# Mutating a nanobody against beta-phosphoglucomutase

The target is bacterial beta-phosphoglucomutase: MTINKTGGETCRLRGVVFDLDGVLVVTDRYHYQAWKELADDLGLPFDSKINHQLRGVSREESLQRIYGSRPLPPPEEFKAQCDRKNERYKELIRQMDENDVLEGAAELLIQLRDAGVKSAVASSSKNAREVVERTGLHRYIDFVADGNSITRAKPDPQVFLVACEGIGCRPCECVGVEDAEAGVEAIRRAGMVAVGVGAQAKDADCWVQTVGDLSVDLLRRLVERLPENRKNC

The starting nanobody, numbered sequentially rather than by an antibody scheme: EVQLVESGGGLVQAGGSLRLSCAASGSISERLISRWYRQAPGKQRELVASILFNGSTAYVDSVKGRFTISRDNAENTLYLQMNSLKPEDTAVYYCWDFPLDPSAEDYWGQGTQVTVSS

All structures and outcomes here are computed predictions, not measurements.

## S56N, D101Q, P102D and S103Q

In the binder's CDR2, S56 rests against target D213. In CDR3, D101 and P102 graze target R225, P102 also brushes target N4 and E224, and S103 has no lasting contact.

With S56N, D101Q, P102D and S103Q applied, predicted binding is greatly reduced. The variant cannot be placed reliably on the target. Losing the proline may loosen CDR3, but no single mutation can be blamed.

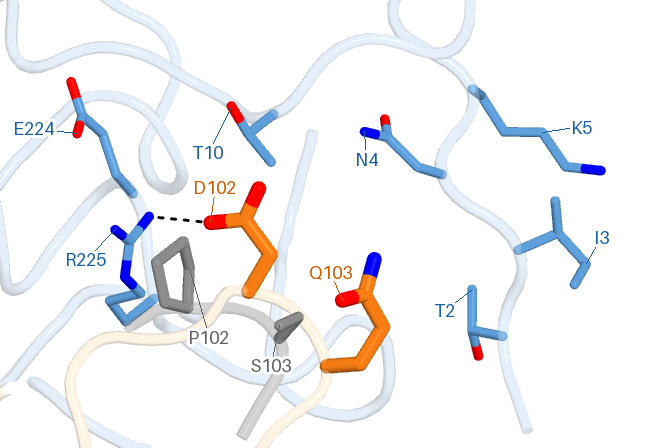
P102D and S103Q near target N4, E224 and R225, with old side chains gray, new ones orange and target residues blue. The close-ups each come from a single predicted structure, whose polar contacts are dashed; the text follows the consensus of the predictions, so the two can differ.

## S56K and S103N

Back on the starting design, S56K changes the serine beside target D213, and S103N changes one with no steady partner.

Of the two designs, the variant is by far the better predicted binder, and both mutations carry forward. K56 still lies against D213 and adds a salt bridge, while N103 only skims target R225. The charge pair is the likelier cause, though this variant cannot separate the two.

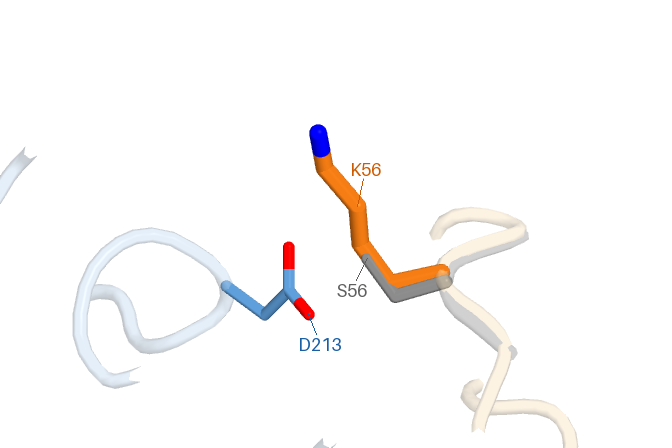
S56K beside target D213.

## R35S

R35, in the binder's CDR1, hydrogen-bonds to the backbone of target D205. R35S shortens it to serine.

The modelled association deteriorates sharply, and no dependable pose emerges. Serine can donate a hydrogen bond too, but it probably cannot reach that backbone.

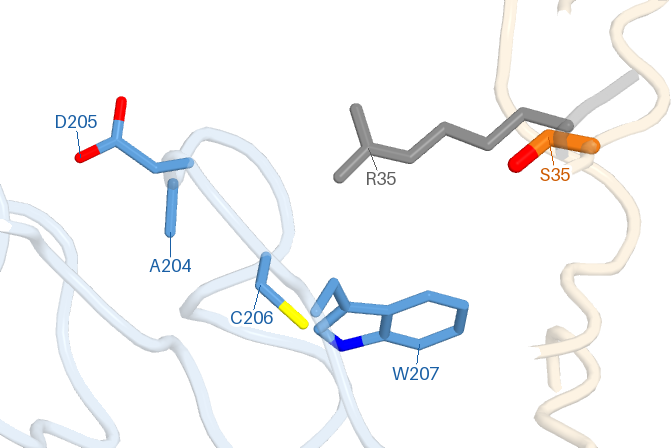
R35S with target A204, D205, C206 and W207.

## F98L

The ring of F98 in CDR3 leans on target R225. F98L substitutes a smaller, branched hydrophobic side chain.

With F98L applied, binding is predicted to be enhanced, making this the best design so far. L98 keeps the R225 contact, and binder R35 gains a hydrogen bond to the backbone of target A204. Less bulk may let the binder settle more comfortably.

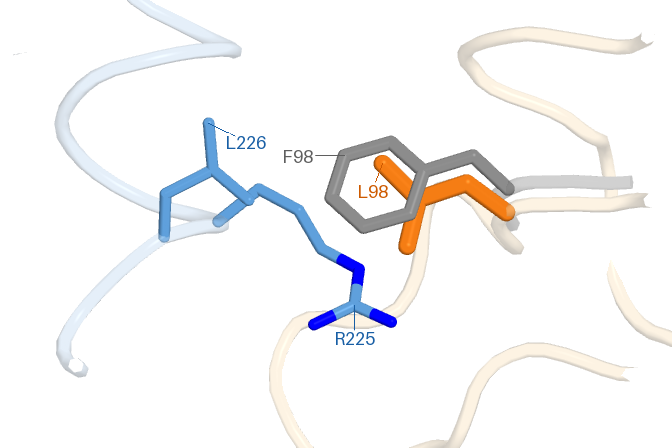
F98L next to target R225 and L226.

## K56S

Binder K56 forms the salt bridge with target D213. K56S restores the original serine, leaving N103 and L98 in place.

The better predicted binder of the two is the best design so far, so lysine stays. S56 still touches D213, but the salt bridge disappears, as does the bond from binder R35 to target A204. This isolates position 56 and suggests that its positive charge helps.

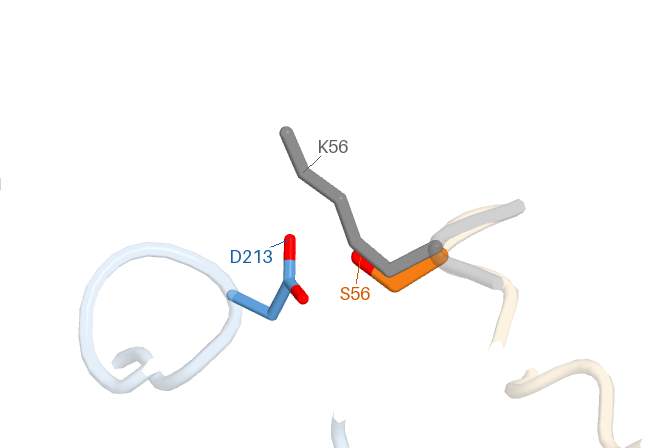
K56S beside target D213.

## L32I, A58N, P102T and A104G

Binder L32 sits against target R221, L222 and R225, and A58 against target W207, V208 and Q209. P102 and A104 hydrogen-bond to R225 through their backbones.

With L32I, A58N, P102T and A104G, the computed association worsens greatly, leaving no trustworthy pose. A polar asparagine may suit the W207 surface poorly, or threonine and glycine may make CDR3 too flexible. These effects cannot be untangled here.

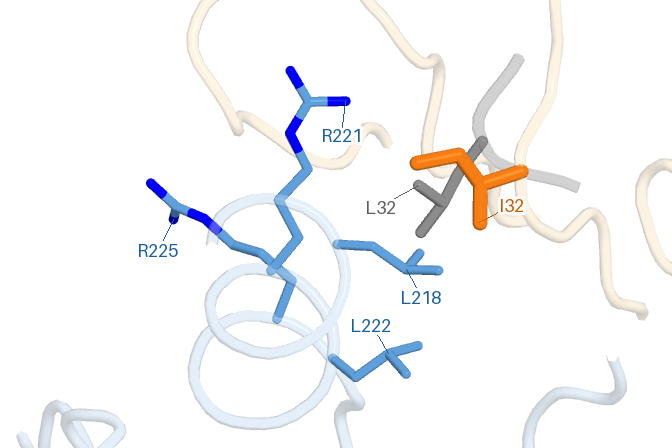
L32I among target L218, R221, L222 and R225.

## A104L

A104 in CDR3 meets target R225 through a backbone hydrogen bond. A104L enlarges its side chain.

With A104L applied, binding is expected to be roughly maintained, and the design keeps alanine. L104 makes the same bond. Because that contact uses the main chain, the extra carbons probably have little to contribute.

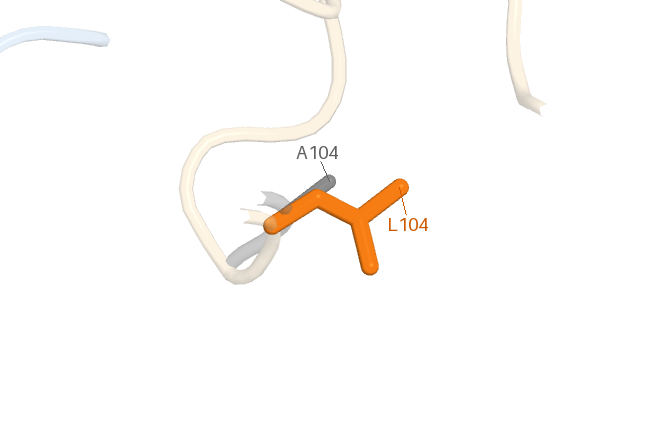
A104L, with no target residue close enough to be drawn.

## L98W and P102W

Binder L98 and P102 both press against target R225, and P102 also bonds to it through its backbone. L98W and P102W put tryptophan at both positions.

Between this variant and the best design so far, the prediction strongly favors the latter. W98 only grazes R225, and W102 skims target R225, L226 and P227. Binder D101 and A104 lose their backbone bonds to R225, L100 shifts from target R221 to R225, and binder E30 gains a salt bridge with R221. The large rings seem to disrupt the loop's hold on R225, at a cost the new salt bridge does not repay.

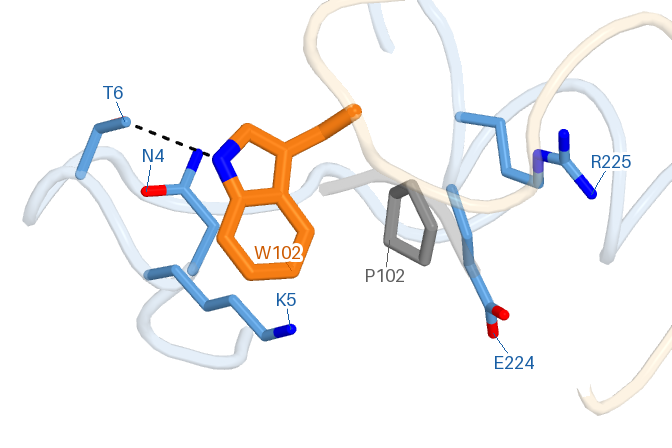
P102W near target N4, K5, T6, E224 and R225, with the old binder laid onto the new pose.

## L52Y, A58V, P99W and A104W

Binder L52 contacts target C206 and L218, and A58 lies along target W207 to Q209. The backbones of P99 and A104 bond to target R225.

With L52Y, A58V, P99W and A104W, predicted association falls steeply, and the binder finds no convincing placement. Every replacement is larger, so crowding is plausible, although its location is unknown.

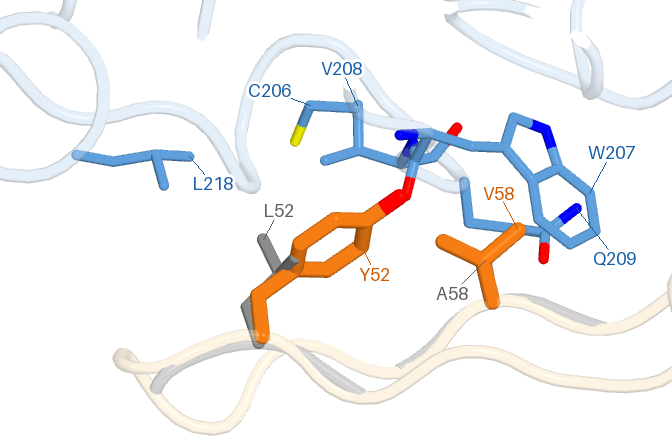
L52Y and A58V near target C206 to Q209 and L218, with the variant laid onto the earlier design's pose.

## A58P and P99S

A58P puts proline into CDR2 where alanine meets target W207, V208 and Q209. P99S removes a CDR3 proline whose backbone bonds to target R225.

With both applied, modelled binding is much reduced. The binder adopts a different pose, with P58 against target K202 and S99 just brushing target P227. Proline restricts the backbone and lacks an amide hydrogen, so either mutation could reshape its part of the binder.

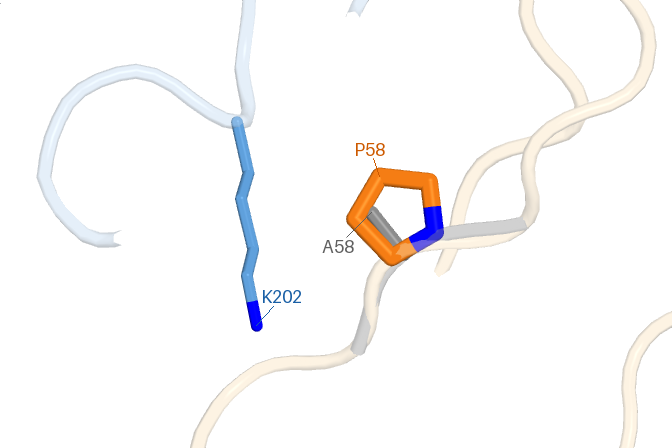
A58P by target K202, with the old binder laid onto the new pose.

## E30D

E30 in CDR1 has no persistent contact with the target. E30D shortens it while keeping its charge.

Neither design is clearly the better predicted binder, and E30 stays. D30 also lacks a steady partner, which probably explains the tie. The bond from binder R35 to target A204 is lost, suggesting that it matters little by itself.

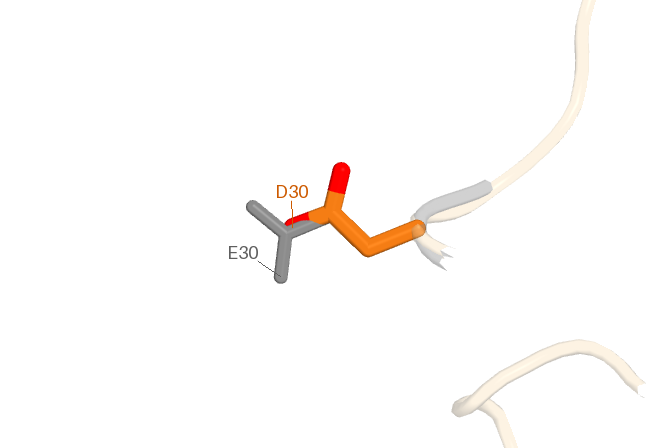
E30D, with no target residue near enough to be shown.

## I33V, S50R, L52G and Y59E

Binder I33 and L52 both touch target C206, with L52 also reaching target L218. S50 rests on target W207, and the Y59 backbone bonds to target Q209.

With I33V, S50R, L52G and Y59E, the association is predicted to deteriorate badly. In the changed pose, V33 scarcely reaches target D205, and G52 and E59 have no stable contacts. R50 forms a salt bridge with target D203 but approaches the like charge of target R188. Lost hydrophobic contact and charge repulsion may both contribute.

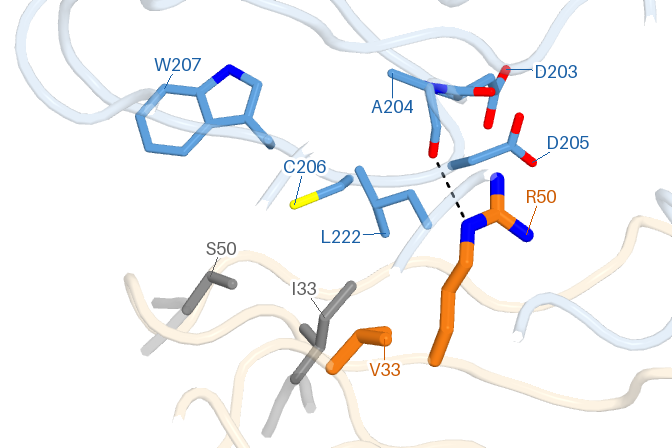
I33V and S50R with target D203 to W207 and L222.

## L52W

L52W alone replaces the CDR2 leucine that spans target C206 and L218.

With it applied, computed binding is far weaker. The pose changes, and W52 lies against target D205 and C206, hydrogen-bonding to the D205 backbone. Tryptophan is probably too large for the leucine's space, and a new hydrogen bond need not make up for a displaced interface.

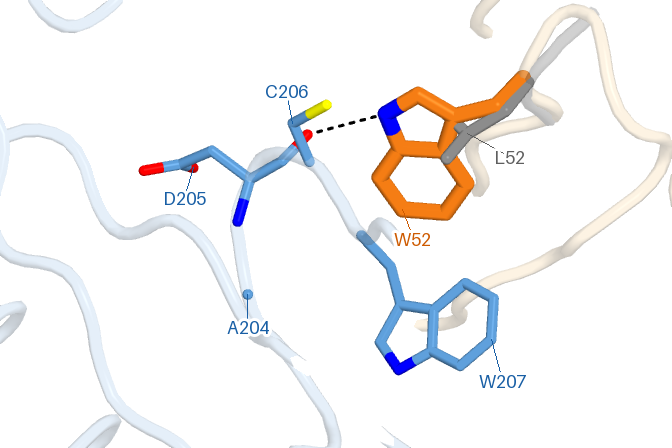
L52W near target A204 to W207, with the old binder laid onto the new pose.

## L32E

L32 in CDR1 nestles against target R221, L222 and R225. L32E puts a negative charge beside those arginines.

Of the two, the best design so far is predicted to bind much better. E32 forms a salt bridge with R221 and touches target L218, and binder P102 picks up target E224. However, binder L52 loses target C206 and L218, and R35 loses its bond to target A204. Leucine probably suits this spot because it covers L222 and the arginines' nonpolar stems, a job that glutamate does poorly.

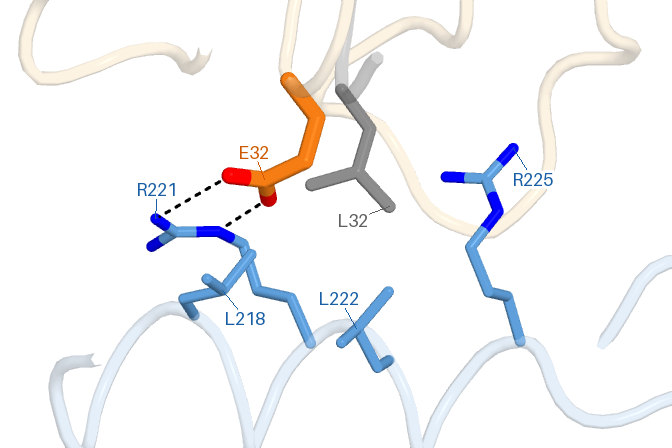
L32E among target L218, R221, L222 and R225.

## R35W

In the best design so far, R35 bonds to the backbones of target A204 and D205. R35W replaces it with a broad, rigid ring system.

With R35W, the modelled association declines severely, and no reliable pose remains. Since both serine and tryptophan fare poorly, the position probably depends on arginine's mix of reach, flexibility and charge.

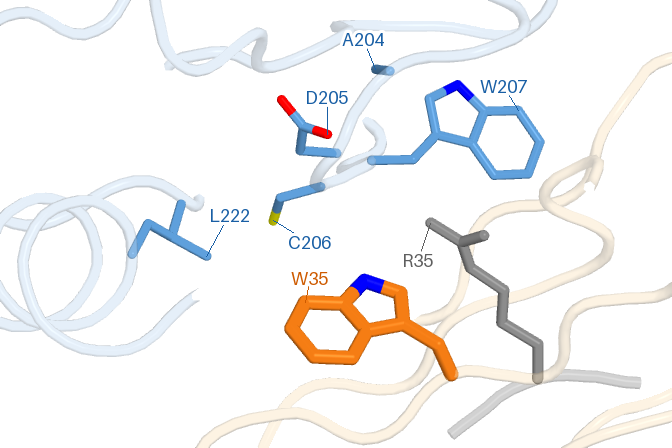
R35W with target A204 to W207 and L222.

## S34M, N54D, L100F and E105G

Binder S34 has no steady target contact, N54 grazes target D213, L100 rests on target R221, and E105 skims target R225.

With S34M, N54D, L100F and E105G applied, predicted binding is enhanced, and all four are kept. M34 still lacks a partner, D54 brushes target S215, F100 lies against R221, and G105 stays marginally in touch with R225. An aromatic ring can stack favorably on arginine, but the contacts change little and do not reveal which mutation helps.

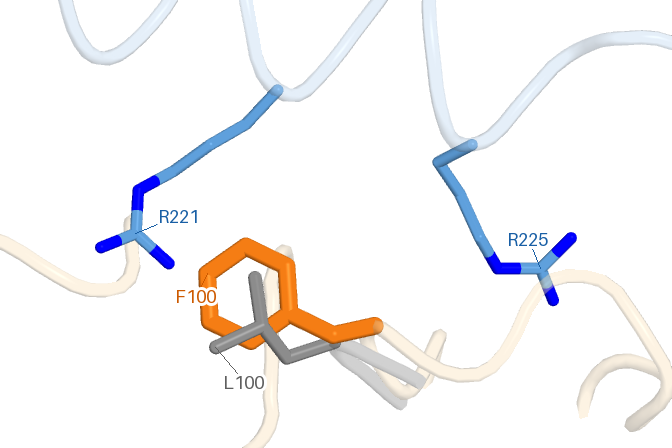
L100F beside target R221 and R225.

## The final design

The best design overall carries S34M, N54D, S56K, F98L, L100F, S103N and E105G. It is predicted to bind far better than the starting nanobody, with a confidently modelled interface.

Its sequence: EVQLVESGGGLVQAGGSLRLSCAASGSISERLIMRWYRQAPGKQRELVASILFDGKTAYVDSVKGRFTISRDNAENTLYLQMNSLKPEDTAVYYCWDLPFDPNAGDYWGQGTQVTVSS

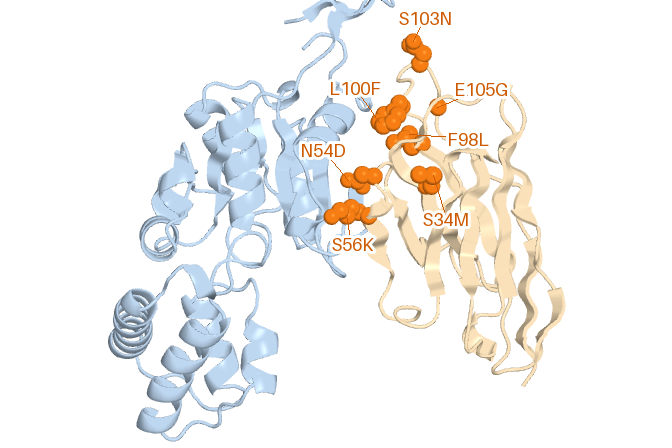
The final complex, with the target pale blue, the binder pale orange and side chains that differ from the start as orange spheres.

## What this target wants from a binder

The predictions favor modestly sized side chains against target C206 to Q209 and L218, supplied by binder I33, S50, L52 and A58. Framework L47 and V60, the F53 ring and the Y59 backbone extend this surface. Single mutations support leucine over tryptophan at 52, and leucine over glutamate at 32, beside target R221 and R225.

They also favor lysine at binder position 56, opposite target D213, and arginine at 35. R35's hydrogen bonds are not among the final design's contacts, so its exact role remains uncertain.

In CDR3, the favored loop cradles target R225 with L98, P102 and the backbones of P99, D101 and A104, while F100 covers target R221. Leucine at binder position 104 is tolerated without predicted gain, as is aspartate at 30 in CDR1.

The predictions argue against tryptophan at 52, replacing R35, and trading hydrophobic contact at 32 for a salt bridge. Variants that change A58, P99 or P102 also fare poorly, though always with several mutations at once, so keeping those residues is a more tentative lesson.